# Designing a nanobody against a bacterial MoaD/ThiS family protein

A protein surface that mixes oily and charged side chains poses a chemical dilemma. Covering the oily groups releases water favorably, but covering a charge is costly unless the binder supplies a partner for it. The site considered here, formed by strands, loops and a little helix on a bacterial MoaD/ThiS family protein, presented such a mixture.

Target sequence: MVEIEVLIFGAAAMNTKADRVTVAVGVRATVRDVLVALREQHPGLRFALPNPDTGRLAVNQAFARGDHEVKAGDEVALITLLGGG

Starting nanobody: EVQLVESGGGLVQAGGSLRLFCAASGFTEGFILDAWLRQAPGKRREWVALIYGPNVLHYADSVKDRFTISRDNAKNTVSLQMNSLKPEDTAIYFCARRGRGGEALWGQGTQVTVSS

Folding the sequences together gives this model.
């Protein structure tokens, strides 16, 4: 199992003290695997990520397709815009 | 200390265009996301557009293809080009910056009013 740190931007950053989460995924996990893991391991994100196919991950500051392999050390970000105040 | 200052707001007729600017005083490091949000009277603040890193752009569906966010790193500014404006775009527009550690800065807002 590999731990991937995911930066969280948008609605999940409201009222949170941490703007990143960690997910455990298998070796050679893809972007879609990370999106599935985010929803499973951090249920508080489900309002912003109602299913894995609606999510967008940026890997190393570029949007990545669902089949893109995520490696240890990648900067991974879930892009959801800030909600209302 | 660091502040974000919005400018470029004003009154415009429907179908018109405006360009908003957001300037940051005294800092450029540690922030990786720039965004525009807006708040219409009596409504909650909603997101409009963001830019993360050099090429990750995301827009609210209501403004997609009409608004363009851009960043000028040399001038430490972020702008929002607003075309084909509609009365429902009337709001106070805010810029925001976020860092990797959750830092967030907000501007004071600039009024955009679109008359029919």
């Amino acid at each position: 199992m590999v731990e991937i740190e995911v930066l969280i931007f948008g609605a999940a950053a409201m009222n949170t003290k941490a703007d990143r989460v960690t997910v455990a995924v298998g070796v050679r996990a893809t972007v879609r695997d990370v999106l599935v893991a985010l929803r499973e391991q951090h249920p508080g994100l489900r309002f912003a990520l109602p299913n894995p196919d609606t999510g967008r991950l940026a890997v190393n500051q570029a949007f990545a397709r669902g089949d893109h392999e995520v490696k240890a050390g990648d900067e991974v970000a879930l892009i959801t815009l800030l909600g209302g105040g | 200390e660091v502040q974000l200052v919005e400018s470029g707001g004003g009154l415009v007729q429907a179908g018109g265009s405006l360009r908003l600017f957001c300037a940051a005083s005294g800092f450029t490091e540690g922030f990786i996301l720039d965004a525009w949000l807006r708040q219409a009277p009596g409504k909650r603040r909603e997101w409009v557009a963001l830019i993360y890193g050099p090429n990750v752009l995301h827009y609210a569906d209501s403004v997609k293809d009409r608004f363009t966010i851009s960043r000028d790193n040399a001038k430490n500014t972020v702008s929002l080009q607003m075309n084909s404006l509609k009365p429902e775009d009337t709001a106070i527009y805010f810029c925001a910056r976020r860092g990797r550690g959750g830092e967030a800065l907000w501007g004071q807002g600039t009024q955009v009013t679109v008359s029919s």

All structures and binding effects came from computation, and none was measured. Residues are numbered sequentially along each chain, with no antibody numbering scheme. Each design was built on the best one so far, called the current lead. The starting nanobody, which first held that role, could not be placed reliably on the target.

## 1. H58E

H58E, in the binder's CDR2 loop, was predicted to have little influence on binding. Glutamate replaced an imidazole ring with a negative charge, but neither version settled on the target, so no partner could be assigned. The change was not kept.

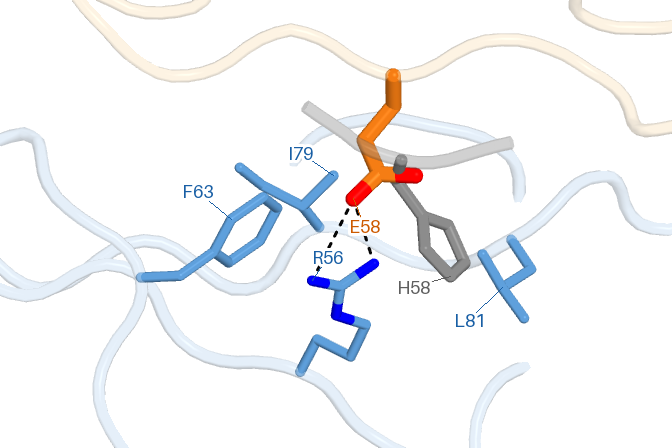
H58E near target Arg56, Phe63, Ile79 and Leu81, with the old side chain gray, the new one orange and target residues blue, as in all the close-ups. Throughout, dashed lines are the polar contacts of just the one model drawn; the text goes by what most predictions agree on, which may be fewer bonds.

## 2. L50D

With L50D in CDR2, the binder was predicted to bind less tightly. Both placements were uncertain. Aspartate is costly to remove from water, so it may have spoiled a surface suited to burial. Leucine stayed.

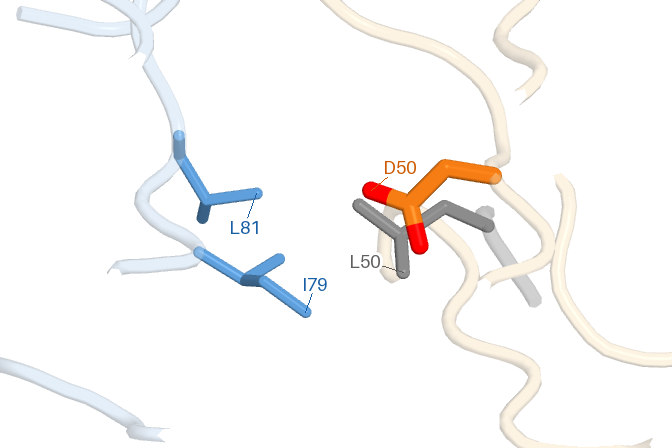
L50D with target Ile79 and Leu81.

## 3. L57D and G101R

The computed result for L57D in CDR2 together with G101R in CDR3 was essentially no change. The pair added opposite charges to separate loops without producing a dependable binding arrangement. Their individual effects remained unknown, and both were dropped.

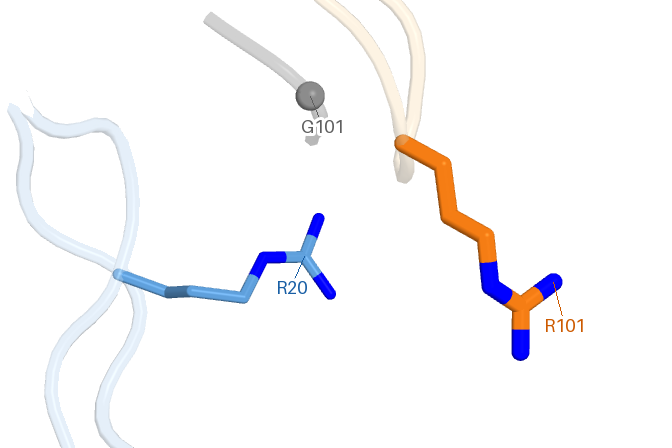
G101R with target Arg20.

## 4. L33Y and G102A

The variant with L33Y in CDR1 and G102A in CDR3 was expected to bind about as tightly as the current lead. Where the leucine's position had been uncertain, binder Tyr33 lay against target Phe9, while binder Ala102 found no consistent partner. The aromatic contact brought the pair no overall advantage, and the lead stood.

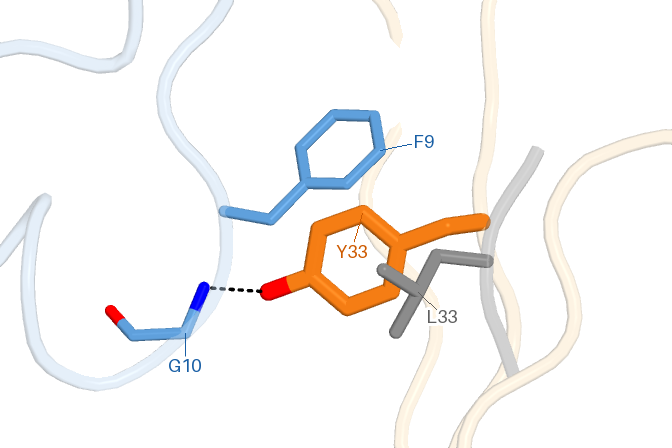
L33Y with target Phe9 and Gly10.

## 5. Y52I

Carrying Y52I in CDR2, the binder was predicted to bind worse than the current lead. No trustworthy contacts were available for either residue. Isoleucine lacks both the flat ring and the hydroxyl of tyrosine, and either loss could have mattered. Tyrosine was retained.

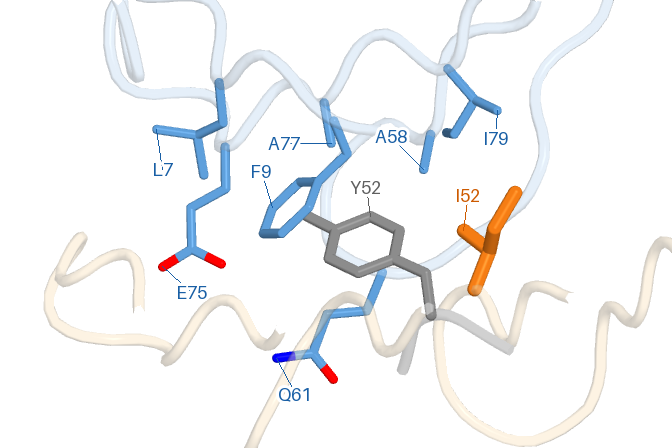
Y52I with target Leu7, Phe9, Ala58, Gln61, Glu75, Ala77 and Ile79.

## 6. G101P

In the G101P variant, modelled recognition of the target was about the same. Proline restricts a backbone that glycine leaves flexible, but this restraint on CDR3 left the complex as ill-defined as before. It was set aside.

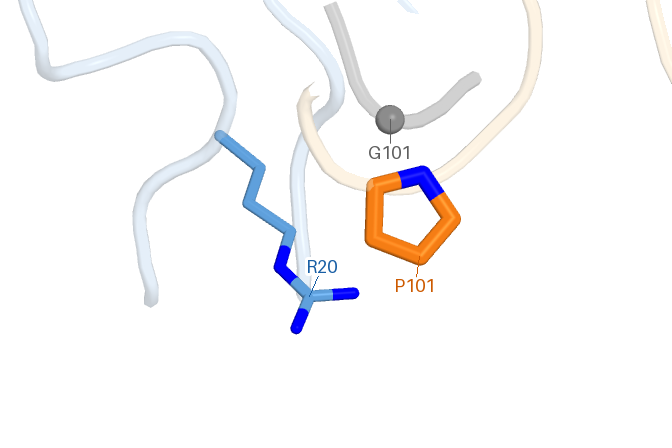
G101P with target Arg20.

## 7. G53D

G53D in CDR2 was predicted to disfavor binding and was discarded. Aspartate added charge and reduced backbone freedom, but with neither version reliably docked, the cause of the loss was unclear.

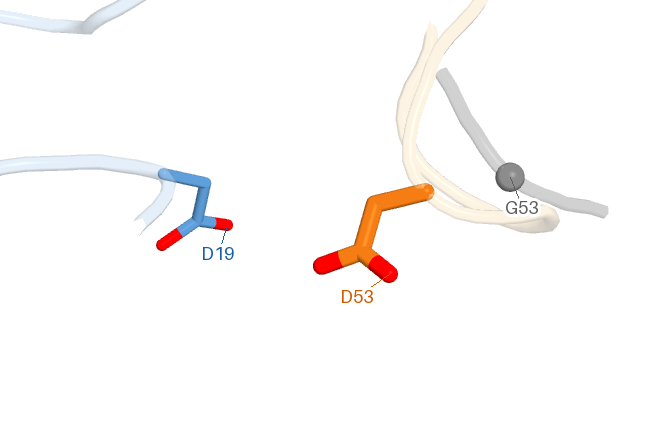
G53D with target Asp19, the old binder being laid onto the new pose.

## 8. R98P

With R98P in CDR3, predicted binding weakened. Neither model gave dependable contacts. Proline removed a positive charge and several hydrogen-bond donors while constraining the loop, any of which might have contributed. Arginine stayed.

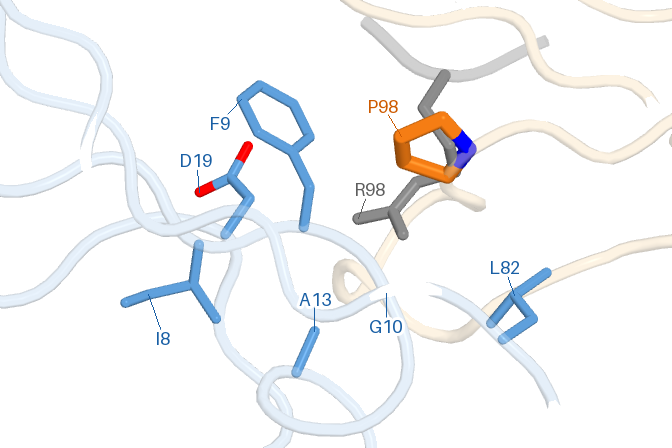
R98P with target Ile8, Phe9, Gly10, Ala13, Asp19 and Leu82.

## 9. L50H

The prediction for L50H in CDR2 was roughly no change, and the lead stood. Placement remained uncertain. Histidine is polar but largely uncharged, so its milder outcome suggested that this position tolerated polarity better than the charge and small size of aspartate.

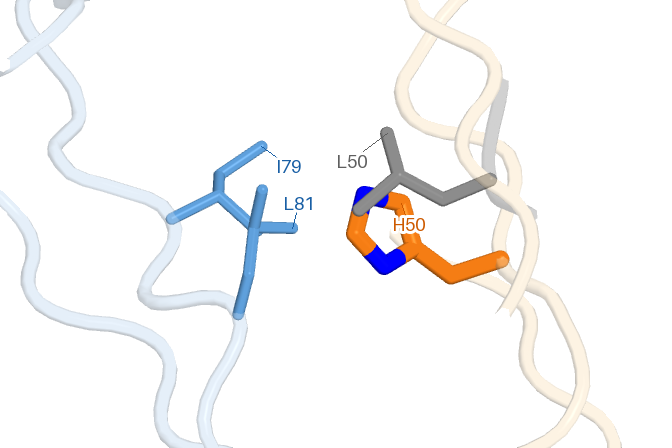
L50H with target Ile79 and Leu81.

## 10. A96Y

The A96Y variant was expected to bind about as tightly as the current lead. Replacing a methyl group with a large ring at the base of CDR3 yielded no well-defined interface, and the change was left behind.

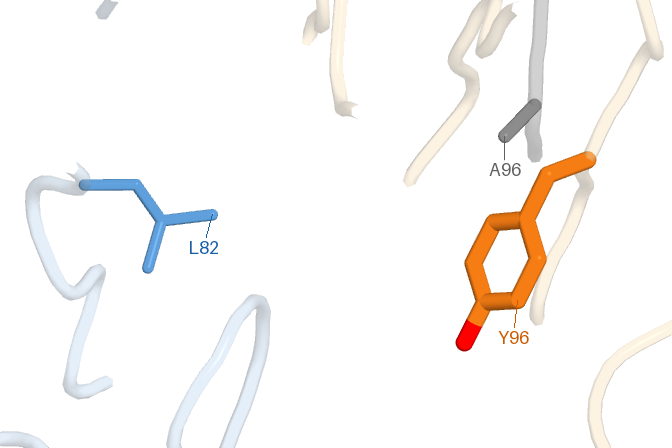
A96Y with target Leu82.

## 11. V56I and G101Y

Carrying V56I in CDR2 and G101Y in CDR3, the binder was predicted to bind better than the current lead. A defined arrangement emerged, with binder Ile56 resting against target Gln61, Ala62, Phe63 and Ile79, and binder Tyr101 just grazing target Arg20. Isoleucine's extra carbon may have helped fill a largely nonpolar patch, but neither change was tested alone, so the credit belonged to the pair. This design became the lead.

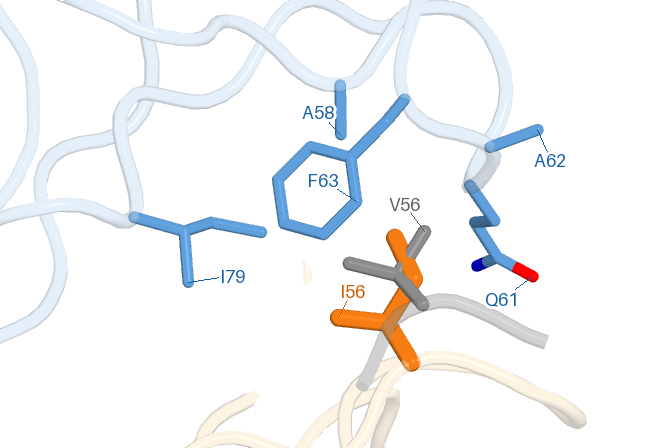
V56I with target Ala58, Gln61, Ala62, Phe63 and Ile79.

## 12. Y52F

In the Y52F variant, predicted recognition was essentially intact. Binder Tyr52 in CDR2 had touched target Phe9, Ala58, Gln61, Ala77 and Ile79, and had hydrogen-bonded to Glu75. Phenylalanine kept the ring contacts and lost that bond.

The binder also moved. Its Ile32 met target Gln61, its Tyr101 settled against Arg20, and its Gly102 backbone bonded to Asp19. Meanwhile, binder Trp47 lost a hydrogen bond to the target's Gly10 backbone, and binder His58 left Ile79. These exchanges may have cancelled out, and the change was not kept.

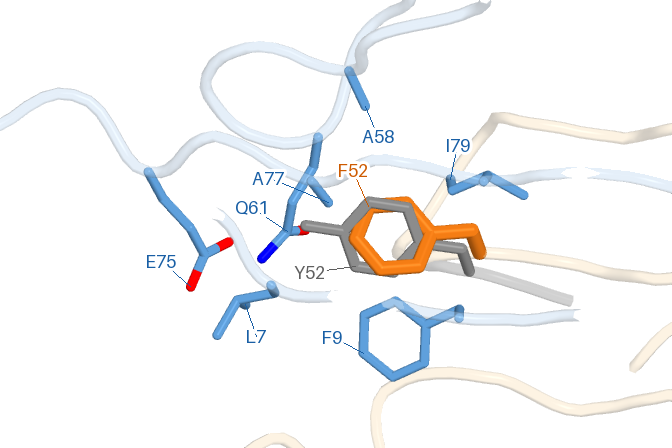
Y52F with target Leu7, Phe9, Ala58, Gln61, Glu75, Ala77 and Ile79.

## 13. E29S and Y52F

E29S in CDR1, combined with Y52F, had a roughly neutral predicted influence on binding. Neither glutamate nor serine at binder position 29 engaged the target consistently. Phe52 again kept the ring contacts without the bond to target Glu75.

As the binder repositioned, its Ile32 and Tyr101 gained contact with target Gln61 and Arg20, respectively. Its His58 left Ile79, and its Arg98 lost a salt bridge with Asp19. Neither change was carried forward.

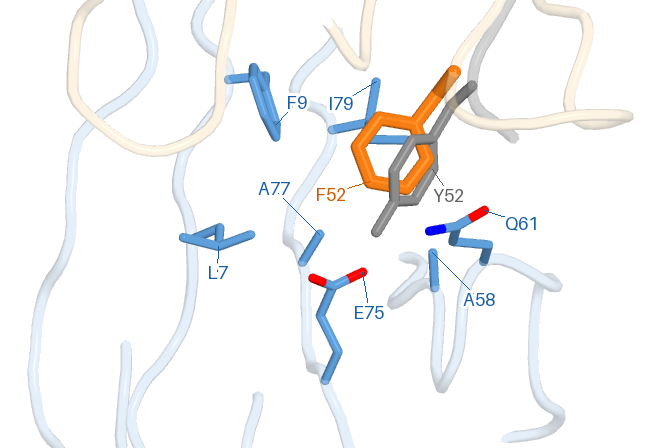
Y52F with target Leu7, Phe9, Ala58, Gln61, Glu75, Ala77 and Ile79.

## 14. L33F

With L33F in CDR1, the binder was predicted to bind more tightly. Both leucine and phenylalanine contacted target Phe9, but the ring probably offered a broader matching surface.

Effects spread beyond CDR1. Binder Arg100 and Tyr101 reached target Leu7, and Tyr101 hydrogen-bonded to Glu5. Three interactions disappeared: binder Trp47 with the target's Gly10 backbone, His58 with Ile79, and the salt bridge from Arg98 to Asp19. The gain may therefore have reflected the whole rearrangement. This design became the lead.

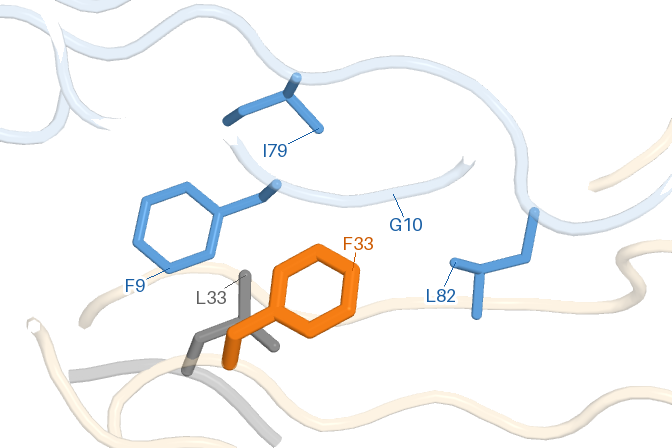
L33F with target Phe9, Gly10, Ile79 and Leu82.

## 15. F33Y

The computed result for F33Y was a large loss. Binder Phe33 had rested against target Phe9, but with one added hydroxyl the nanobody could no longer be placed reliably. Perhaps this arrangement offered the hydroxyl no room or no partner. Tyrosine had reached Phe9 in design 4, but in a different sequence, and had only matched a poorly defined starting point. Phenylalanine stayed.

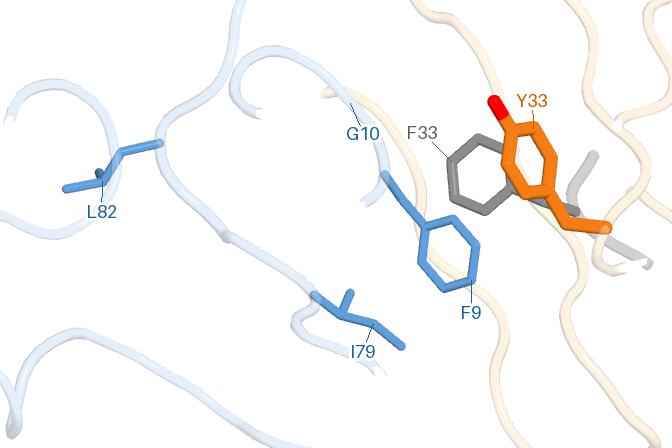
F33Y with target Phe9, Gly10, Ile79 and Leu82.

## 16. Y52F

The Y52F variant, this time built on the lead containing Phe33, was expected to bind more tightly. Once more the ring kept target Phe9, Ala58, Gln61, Ala77 and Ile79 and gave up the hydrogen bond to Glu75.

The same local exchange had been neutral twice, so these contacts alone did not explain the gain. Possibly Phe33 steadied the binder, which had moved in both earlier cases, letting a purely nonpolar ring suit its mostly nonpolar surroundings. This design became the lead.

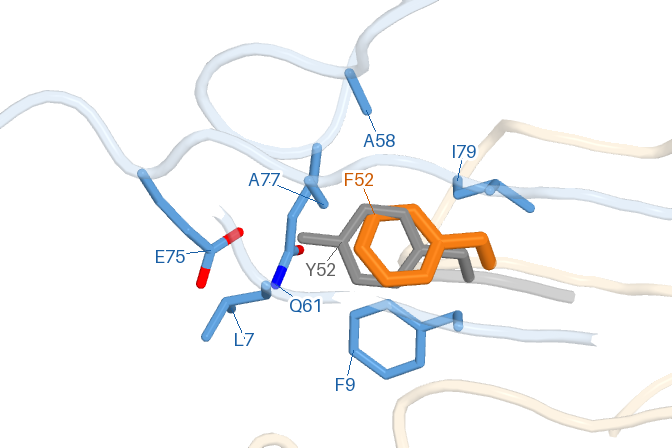
Y52F with target Leu7, Phe9, Ala58, Gln61, Glu75, Ala77 and Ile79.

## 17. R98F

Carrying R98F in CDR3, the binder was predicted to bind far worse than the current lead. Binder Arg98 had hydrogen-bonded to the target backbone at Ile8 and Asp19 while lying against Phe9 and Asp19. With phenylalanine, the complex lost its defined arrangement. Neither this residue nor the earlier proline can donate side-chain hydrogen bonds, which suggested that arginine's polar tip mattered. Arginine was retained.

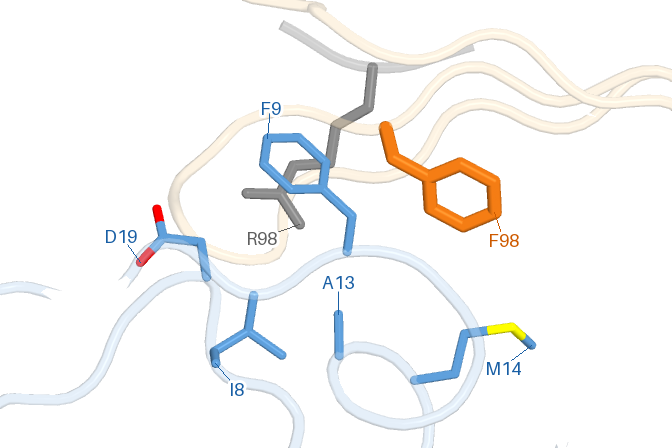
R98F with target Ile8, Phe9, Ala13, Met14 and Asp19, the variant being laid onto the earlier design's pose.

## 18. H58E

In the H58E variant, predicted recognition of the target was better. Binder His58 in CDR2 had touched target Leu81, whereas glutamate formed a salt bridge with Arg56 and lay against Phe63. Binder Trp47 also gained target Ala11, while binder Tyr101 lost contact with Asp19.

This change had been neutral in design 1. A plausible inference is that the charge helped only once the rest of the interface held it near its partner. It was kept.

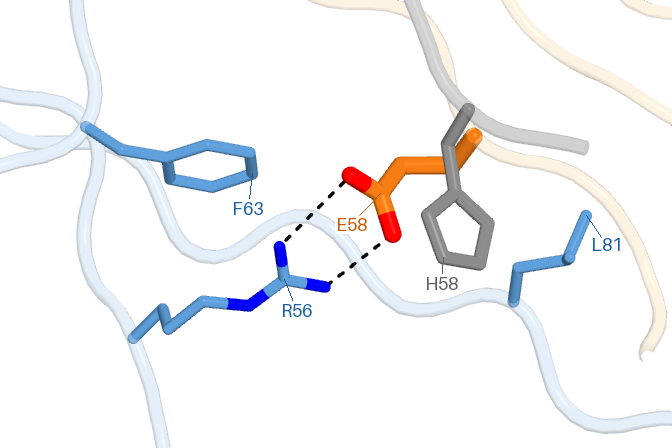
H58E with target Arg56, Phe63 and Leu81.

## What this target wants from a binder

Design 18 was the best overall, carrying L33F, Y52F, V56I, H58E and G101Y. It was predicted to bind far better than the start, although confidence in its interface was only moderate.

Final nanobody: EVQLVESGGGLVQAGGSLRLFCAASGFTEGFIFDAWLRQAPGKRREWVALIFGPNILEYADSVKDRFTISRDNAKNTVSLQMNSLKPEDTAIYFCARRGRYGEALWGQGTQVTVSS

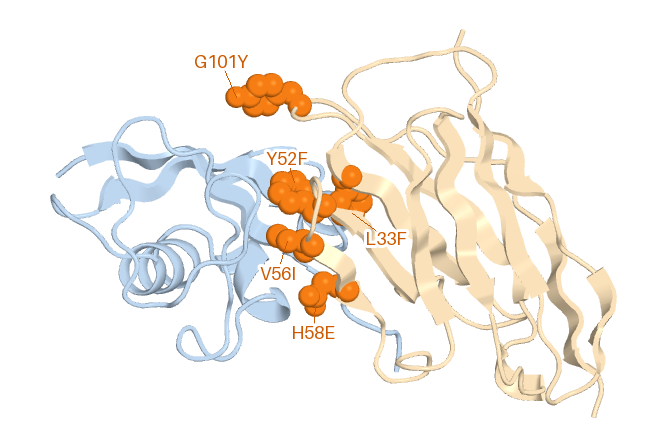
The whole final complex, with the target pale blue, the binder pale orange and side chains that differ from the start shown as orange spheres.

The predictions favored a nonpolar center around target Phe9 and Ile79. Phenylalanine suited binder positions 33 and 52, both touching Phe9, although its advantage at 52 appeared only with Phe33 present. Binder Leu50 covered target Ile79 and Leu81, and Ile56 covered Ala62 and Phe63. The framework's Trp47 and Trp106, never varied, extended this surface to target Met14.

Around that center, the predictions favored polar groups with specific partners: binder Arg98 for the target backbone at Ile8 and Asp19, and binder Glu58 for target Arg56. Binder Tyr101 bonded to target Glu5 and binder Arg100 paired with Glu75, though neither residue's contribution was isolated.

The predictions argued against tyrosine in place of Phe33, aspartate at binder positions 50 or 53, isoleucine at 52, and proline or phenylalanine in place of Arg98. They also favored revisiting neutral changes once the surrounding interface had taken shape.